# Editing a nanobody against acyl carrier protein

The starting design was a 126-residue nanobody directed at acyl carrier protein.

Target sequence: MASQLDFKELQELSAEILGIDPEQVQMDKSFQRDLAADSLDLVELIAAIEDKYDVELPDEELEKMKTIADLWKFLEQKTAERLEA

Starting nanobody: DVQLVESGGGLVQAGGSLRVSCAASGRTSSVRTTGWFRQAPGKEREFVAAITGGLDTTYYADSVKGRFTISRDSAKNTVYLQMNSLKPEDTAVYYCAASRSRLAVIRPSVSSYDYWGQGTQVTVSS

Here is the predicted structure of the unmutated complex.
């Protein structure tokens, strides 16, 4: 069984990359506005997400992502697509 | 698979400006990062600048910061390097490179890039 999506794991990965407390990583937080991520931090985070969850994040989707919830929704969608396959 | 073609090189006087272009063709959807490297005679190929899609994050070698600007036109699959305030030490063959990884934008190593162009000569006279 592939691992289930676990928000705590996303919190810990994001916090490690961004250099912040995992408890700051909440659904309604903006990467730039609330978590103070610069564009280099976001590159590292997105690459880590793609590697950890074995997904590809298209440029078009990435341009639209502003918050943790946006990222989480994408991961939920990709996980659901794999289960239906 | 992916082909990269540089253009826009030439001879320019010190203090001048020049724009080089990198046109990509083939399976361009797999390209996440495009970068520029340069190589002067007898020296190793060195990183100049890179840009990644989606986030449009840019990264510059210290030697060109404030003088060079990298940009992209996704509709044309083309990346540009605008070179201002050129110095004789900027003389080199400029190579376009592309990577399937967004992380290449911050990893200034030739090994981070999967595809390479043939280069365009830039010569800056004093």
């Amino acid at each position: 069984m592939a691992s289930q999506l676990d928000f705590k794991e996303l919190q810990e990965l994001s916090a490690e990359i961004l250099g912040i407390d995992p408890e700051q990583v909440q659904m309604d937080k903006s990467f730039q506005r609330d978590l103070a991520a610069d564009s280099l931090d976001l590159v590292e985070l997105i690459a880590a997400i793609e590697d950890k969850y074995d997904v590809e994040l298209p440029d078009e989707e990435l341009e639209k992502m502003k918050t943790i919830a946006d990222l989480w929704k994408f991961l939920e969608q990709k996980t659901a697509e794999r289960l239906e396959a | 698979d992916v082909q990269l073609v540089e253009s826009g090189g030439g001879l320019v006087q010190a203090g001048g400006s020049l724009r080089v272009s990198c046109a990509a063709s083939g399976r361009t959807s797999s390209v996440r990062t495009t970068g520029w490297f340069r190589q002067a005679p007898g020296k190793e190929r060195e990183f100049v600048a890179a840009i990644t899609g989606g986030l449009d994050t840019t990264y510059y070698a210290d030697s060109v910061k404030g003088r060079f600007t990298i940009s992209r036109d996704s509709a044309k699959n083309t990346v540009y390097l605008q070179m201002n305030s050129l110095k004789p030490e900027d003389t080199a063959v400029y190579y376009c490179a592309a990577s399937r990884s967004r992380l290449a934008v911050i990893r200034p190593s030739v090994s981070s890039y999967d595809y390479w162009g043939q280069g365009t000569q830039v010569t800056v006279s004093s």

All structures and binding effects here were computed with a model rather than measured. Numbering is sequential along each chain, not an antibody scheme.

The nanobody sat on a largely helical surface of hydrophobic and acidic residues. In CDR1, R32 formed a salt bridge with target E50. In CDR2, L55 lay against target L42, V43 and L62, and T57 against target S39 and V43. In CDR3, R102 paired with target E50 and D59, while L103, V105 and I106 together covered target L40, V43, E44 and A47.

Each trial was compared with the parent sequence, the best design up to that point.

## Trial 1: L103->N

L103->N was computed to be unfavorable. Leucine had packed against target E44 and A47, whereas asparagine only grazed them and V43. The shorter, polar side chain probably covered this patch less well, and a new salt bridge from binder R32 to target E56 did not compensate.

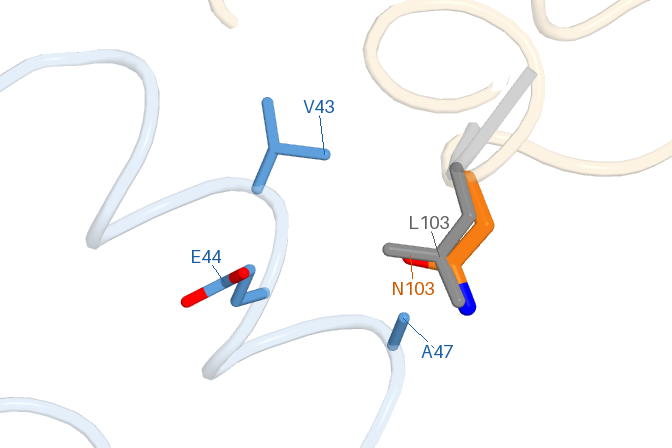
L103->N beside target V43, E44 and A47, with the old side chain gray, the new one orange and target residues blue. In every panel, a dashed line is a polar contact in that particular model; some don't hold up in repeat predictions, and the text doesn't count them.

## Trial 2: I106->Y

I106->Y was computed to be about neutral, and the parent sequence stayed. Tyrosine kept isoleucine's packing on target L40 and E44, reached V43 and hydrogen-bonded to E44. Binder R72 also paired with target E63. These extra contacts brought no clear predicted gain.

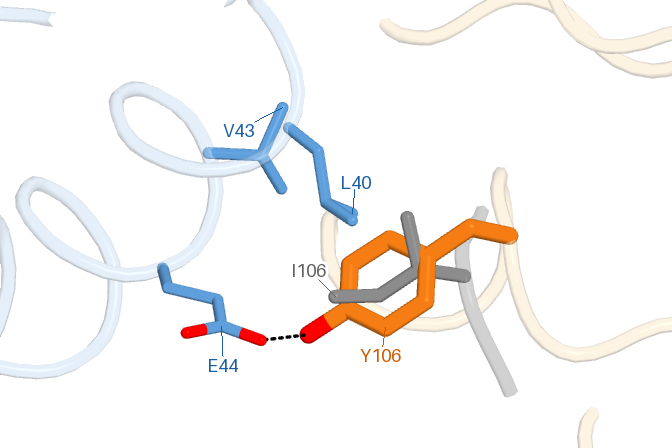
I106->Y with target L40, V43 and E44.

## Trial 3: R102->K and V105->M

Together, R102->K and V105->M were computed to be strongly unfavorable, leaving no reliable pose. Besides its salt bridges, R102 had hydrogen-bonded to the backbone of target L57 and packed on L62. Lysine keeps the charge but may not span so many partners. Methionine could also have fitted poorly where V105 met target V43.

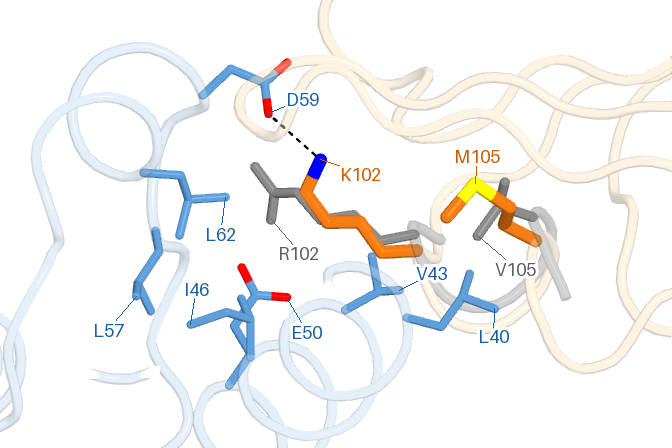
R102->K and V105->M with target residues including V43, E50 and D59.

## Trial 4: R102->P and L103->V

The computed effect of R102->P with L103->V was also very unfavorable, and the complex could not be modelled confidently. Proline cannot form arginine's salt bridges and constrains the loop, while valine has less reach toward target E44 and A47. Either could have contributed.

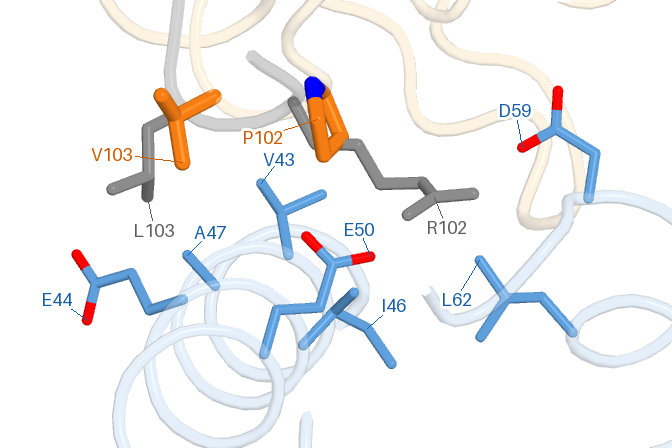
R102->P and L103->V with target residues including E44, A47, E50 and D59.

## Trial 5: G53->H

G53->H in CDR2 was computed to be unfavorable. Glycine had just brushed target D59, and histidine made only marginal contact with D59 and L62. Binder R102 lost its hold on both, although binder R32 and R72 gained salt bridges to target E56 and D59, respectively. The added bulk may have disturbed R102.

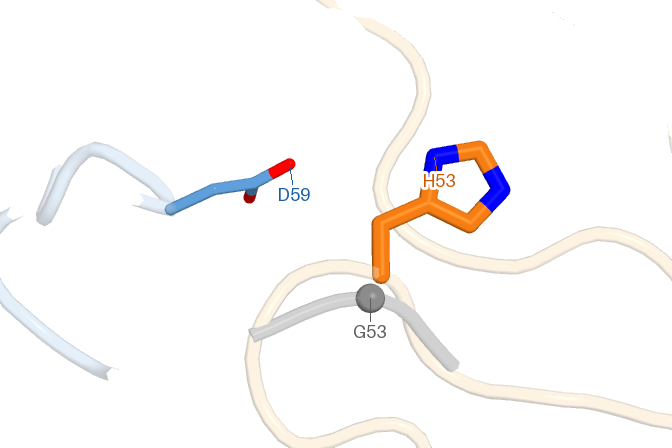
G53->H beside target D59.

## Trial 6: G53->L and I106->V

Combining G53->L with I106->V was computed to be highly unfavorable, with no dependable pose. Leucine may have crowded the space near target D59, as histidine seemed to, while valine shortened a side chain that had rested on target L40 and E44. Their effects were not separated.

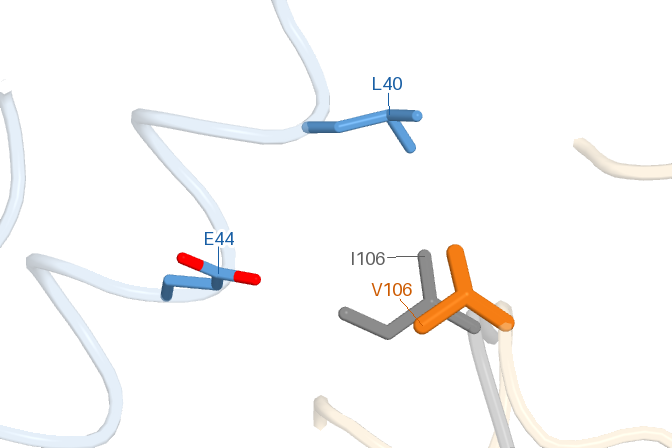
I106->V with target L40 and E44.

## Trial 7: R32->G and T52->S

R32->G with T52->S gave a strongly unfavorable computed result and no credible placement. Glycine removed the charge that had paired with target E50, whereas serine trimmed a residue that scarcely reached target V43. The lost salt bridge was the likelier cause, though it was not isolated.

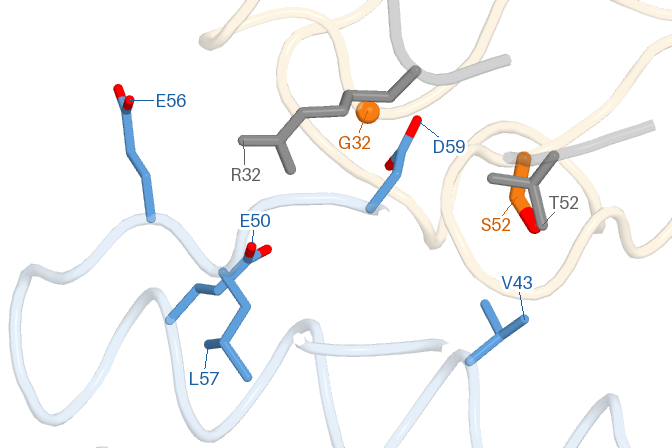
R32->G and T52->S with target residues including V43 and E50.

## Trial 8: L55->V and T58->I

L55->V and T58->I were computed to make little difference and were not kept. Valine still packed on target L42 and L62 but no longer on V43, suggesting that a smaller hydrophobic residue was tolerated. Binder position 58 had no consistent target contact before or after.

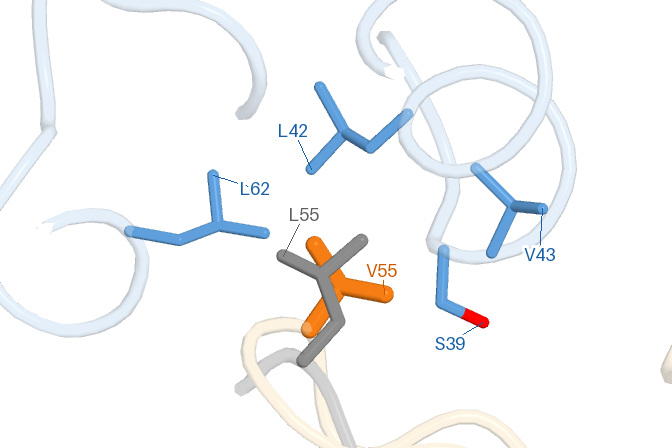
L55->V with target S39, L42, V43 and L62.

## Trial 9: G54->D and R102->L

Pairing G54->D with R102->L was computed to be severely unfavorable, and no pose was convincing. G54 had lain at the edge of target D59, L62 and E63, where aspartate risks charge repulsion. Leucine meanwhile removed the positive charge that had engaged target E50 and D59.

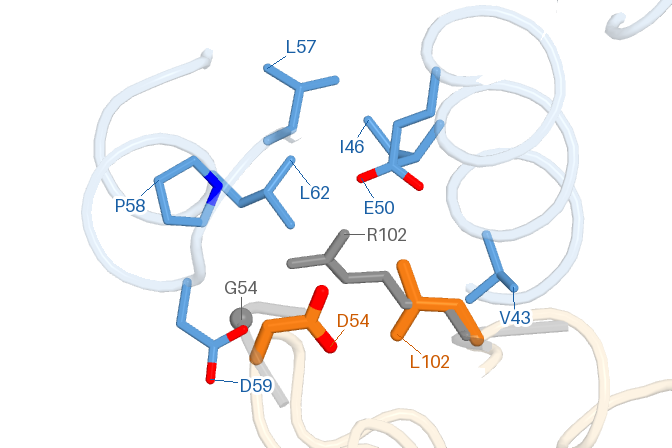
G54->D and R102->L with target residues including E50, D59 and L62.

## Trial 10: G54->L and T57->I

G54->L with T57->I was computed to be very unfavorable, again without a trustworthy pose. Leucine added bulk near target D59 and L62 and may have restricted the glycine-containing turn. Isoleucine removed the hydroxyl from T57, which had hydrogen-bonded to the backbone of target S39. Neither edit could be blamed alone.

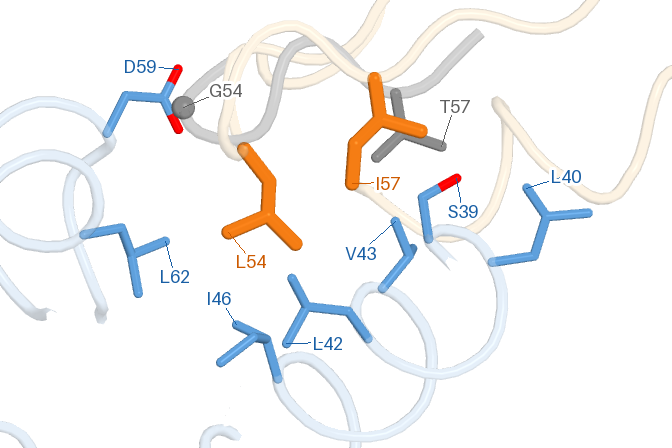
G54->L and T57->I with target residues including S39, V43, D59 and L62.

## Trial 11: T58->W and L103->Y

The prediction for T58->W with L103->Y was unfavorable. Tryptophan brought binder position 58 into faint contact with target L40, and tyrosine packed on target E44 and A47 as leucine had. The contacts did not explain the decline.

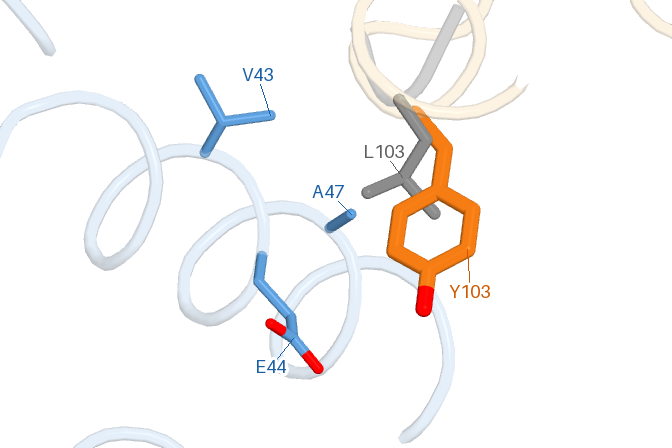
L103->Y with target V43, E44 and A47.

## Trial 12: L55->V and T57->D

L55->V with T57->D was computed to be unfavorable. Valine packed on target S39, L42 and L62, and aspartate hydrogen-bonded to S39, but both lost V43. Binder I106 also lost its packing on target E44. Since V55 had been tolerated in trial 8, the likelier problem was a negative charge beside hydrophobic V43 on an already acidic target.

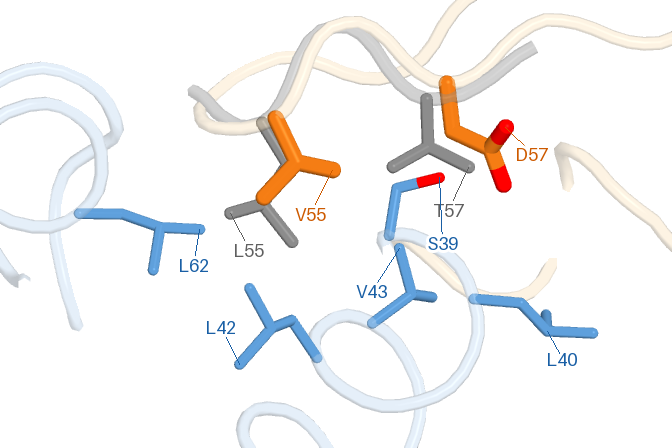
L55->V and T57->D with target S39, L40, L42, V43 and L62.

## Trial 13: T57->V

T57->V was computed to be favorable and entered the parent sequence. Valine gave up the hydrogen bond to the backbone of target S39 but kept the packing on S39 and V43, and binder R72 gained a salt bridge to target E63. A nonpolar side chain of threonine's size apparently suited this spot better.

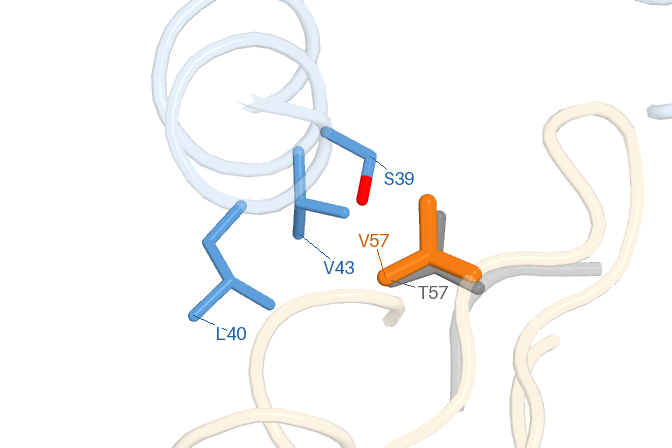
T57->V with target S39, L40 and V43.

## Trial 14: I106->M and S109->G

I106->M with S109->G also had a favorable computed effect, and both were carried forward. Methionine packed on target L40 and E44 as isoleucine had, and binder position 109 remained without steady contact. A more adaptable side chain or a more flexible CDR3 might have helped, but the contacts showed no cause.

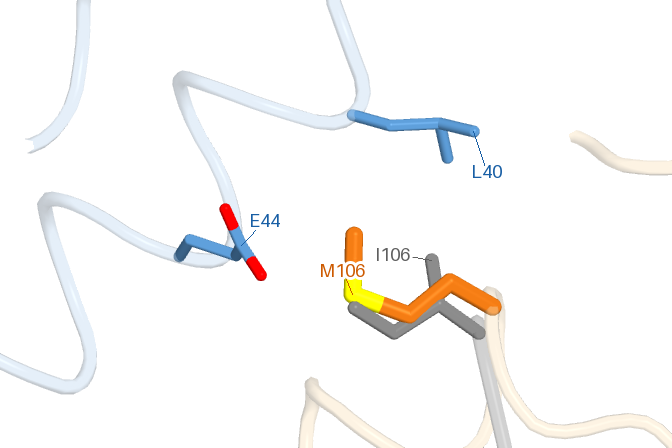
I106->M with target L40 and E44.

## Trial 15: L55->I and R102->N

L55->I with R102->N was computed to be strongly unfavorable. Isoleucine kept target L62 but lost L42 and V43. Asparagine lost arginine's salt bridges and hydrogen bond, merely skimming target V43, I46 and L62. Binder R32 picked up target D59 and the L57 backbone, but this evidently did not offset the losses.

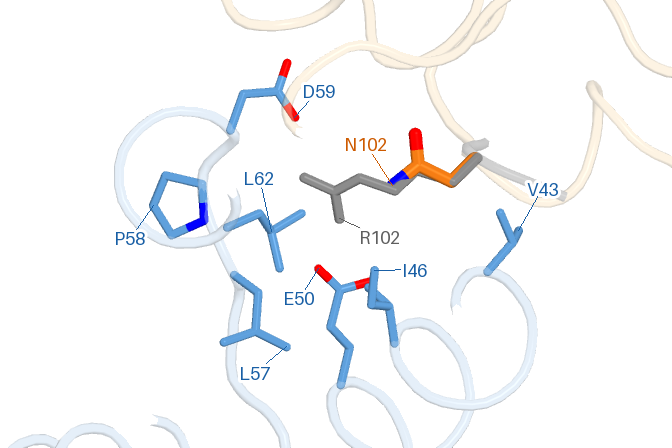
R102->N with target residues including E50, L57, D59 and L62.

## Trial 16: L55->Y and D56->G

L55->Y and D56->G were computed to be favorable together and joined the parent sequence. Tyrosine kept target L42 and L62, exchanged V43 for I46 and hydrogen-bonded to the backbone of M65. Binder position 56 had no steady contact either way, but the backbone of binder G54 gained a hydrogen bond to target D59. The ring's reach, a looser turn and the removal of a negative charge could each have helped.

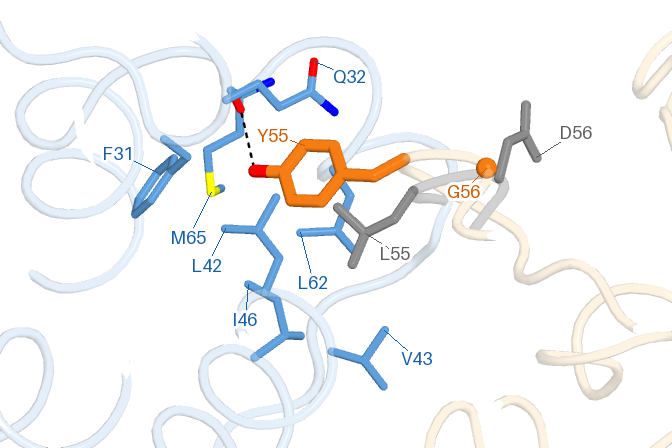
L55->Y and D56->G with target residues including L42, I46, L62 and M65.

## Trial 17: R32->V and R102->L

For R32->V with R102->L, the computed effect was highly unfavorable, with no reliable pose. Both arginines had paired with target E50, and R102 also with D59. Hydrophobic replacements presumably left those carboxylates without partners.

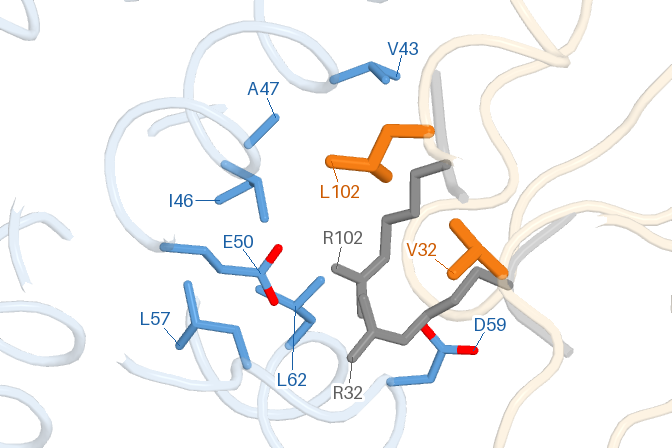
R32->V and R102->L, laid onto the earlier design's pose, with target residues including E50 and D59.

## Trial 18: R32->K and M106->H

R32->K with M106->H was computed to be strongly unfavorable. Lysine paired with target E56 instead of E50. Histidine kept target L40 and E44 and hydrogen-bonded to E44, but lost V43, which M106 had reached by then. Binder R102 shifted its packing from target L62 to I46. Positive charge alone may not suffice at position 32, although histidine could share the blame.

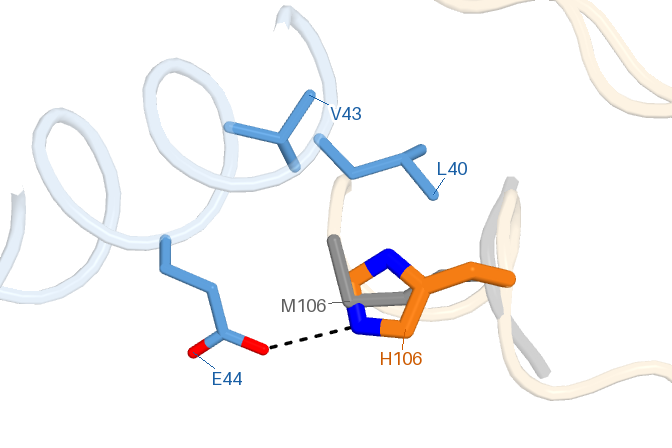
M106->H with target L40, V43 and E44.

## What this target wants from a binder

The best design combined L55->Y, D56->G, T57->V, I106->M and S109->G. It was computed to be far more favorable than the start, with a confidently modelled interface.

Final nanobody: DVQLVESGGGLVQAGGSLRVSCAASGRTSSVRTTGWFRQAPGKEREFVAAITGGYGVTYYADSVKGRFTISRDSAKNTVYLQMNSLKPEDTAVYYCAASRSRLAVMRPGVSSYDYWGQGTQVTVSS

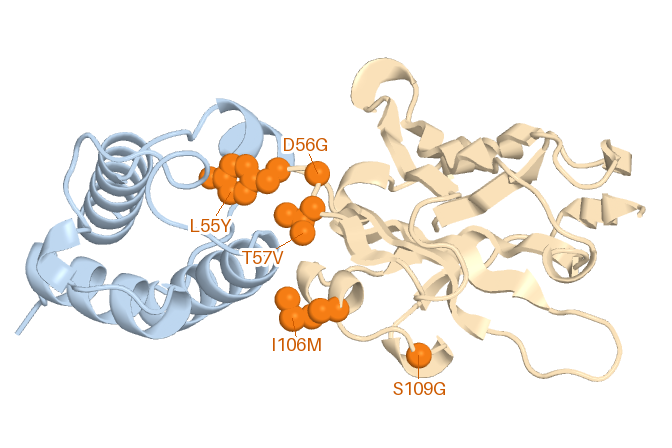
The final complex, with the target pale blue, the binder pale orange and side chains that differ from the start as orange spheres.

The predictions favored arginines facing the acidic residues: binder R32 at target E50, and R102 at E50 and D59, with framework R72 also reaching E63. Every variant replacing R32 or R102, even with lysine, fared far worse, though each carried a second edit.

On the helical patch, they favored mostly nonpolar side chains: binder V57, V105 and M106 around target V43, and L103 on target E44 and A47. Binder Y59 joined V57 and M106 on target L40. Tyrosine at binder position 55, introduced with G56, combined packing on target L42, I46 and L62 with a hydrogen bond to the M65 backbone.

The predictions argued for keeping binder G53 and G54 and against asparagine at 103 or aspartate at 57. An added hydrogen bond did not ensure a predicted gain, and giving one up at position 57 accompanied an improvement.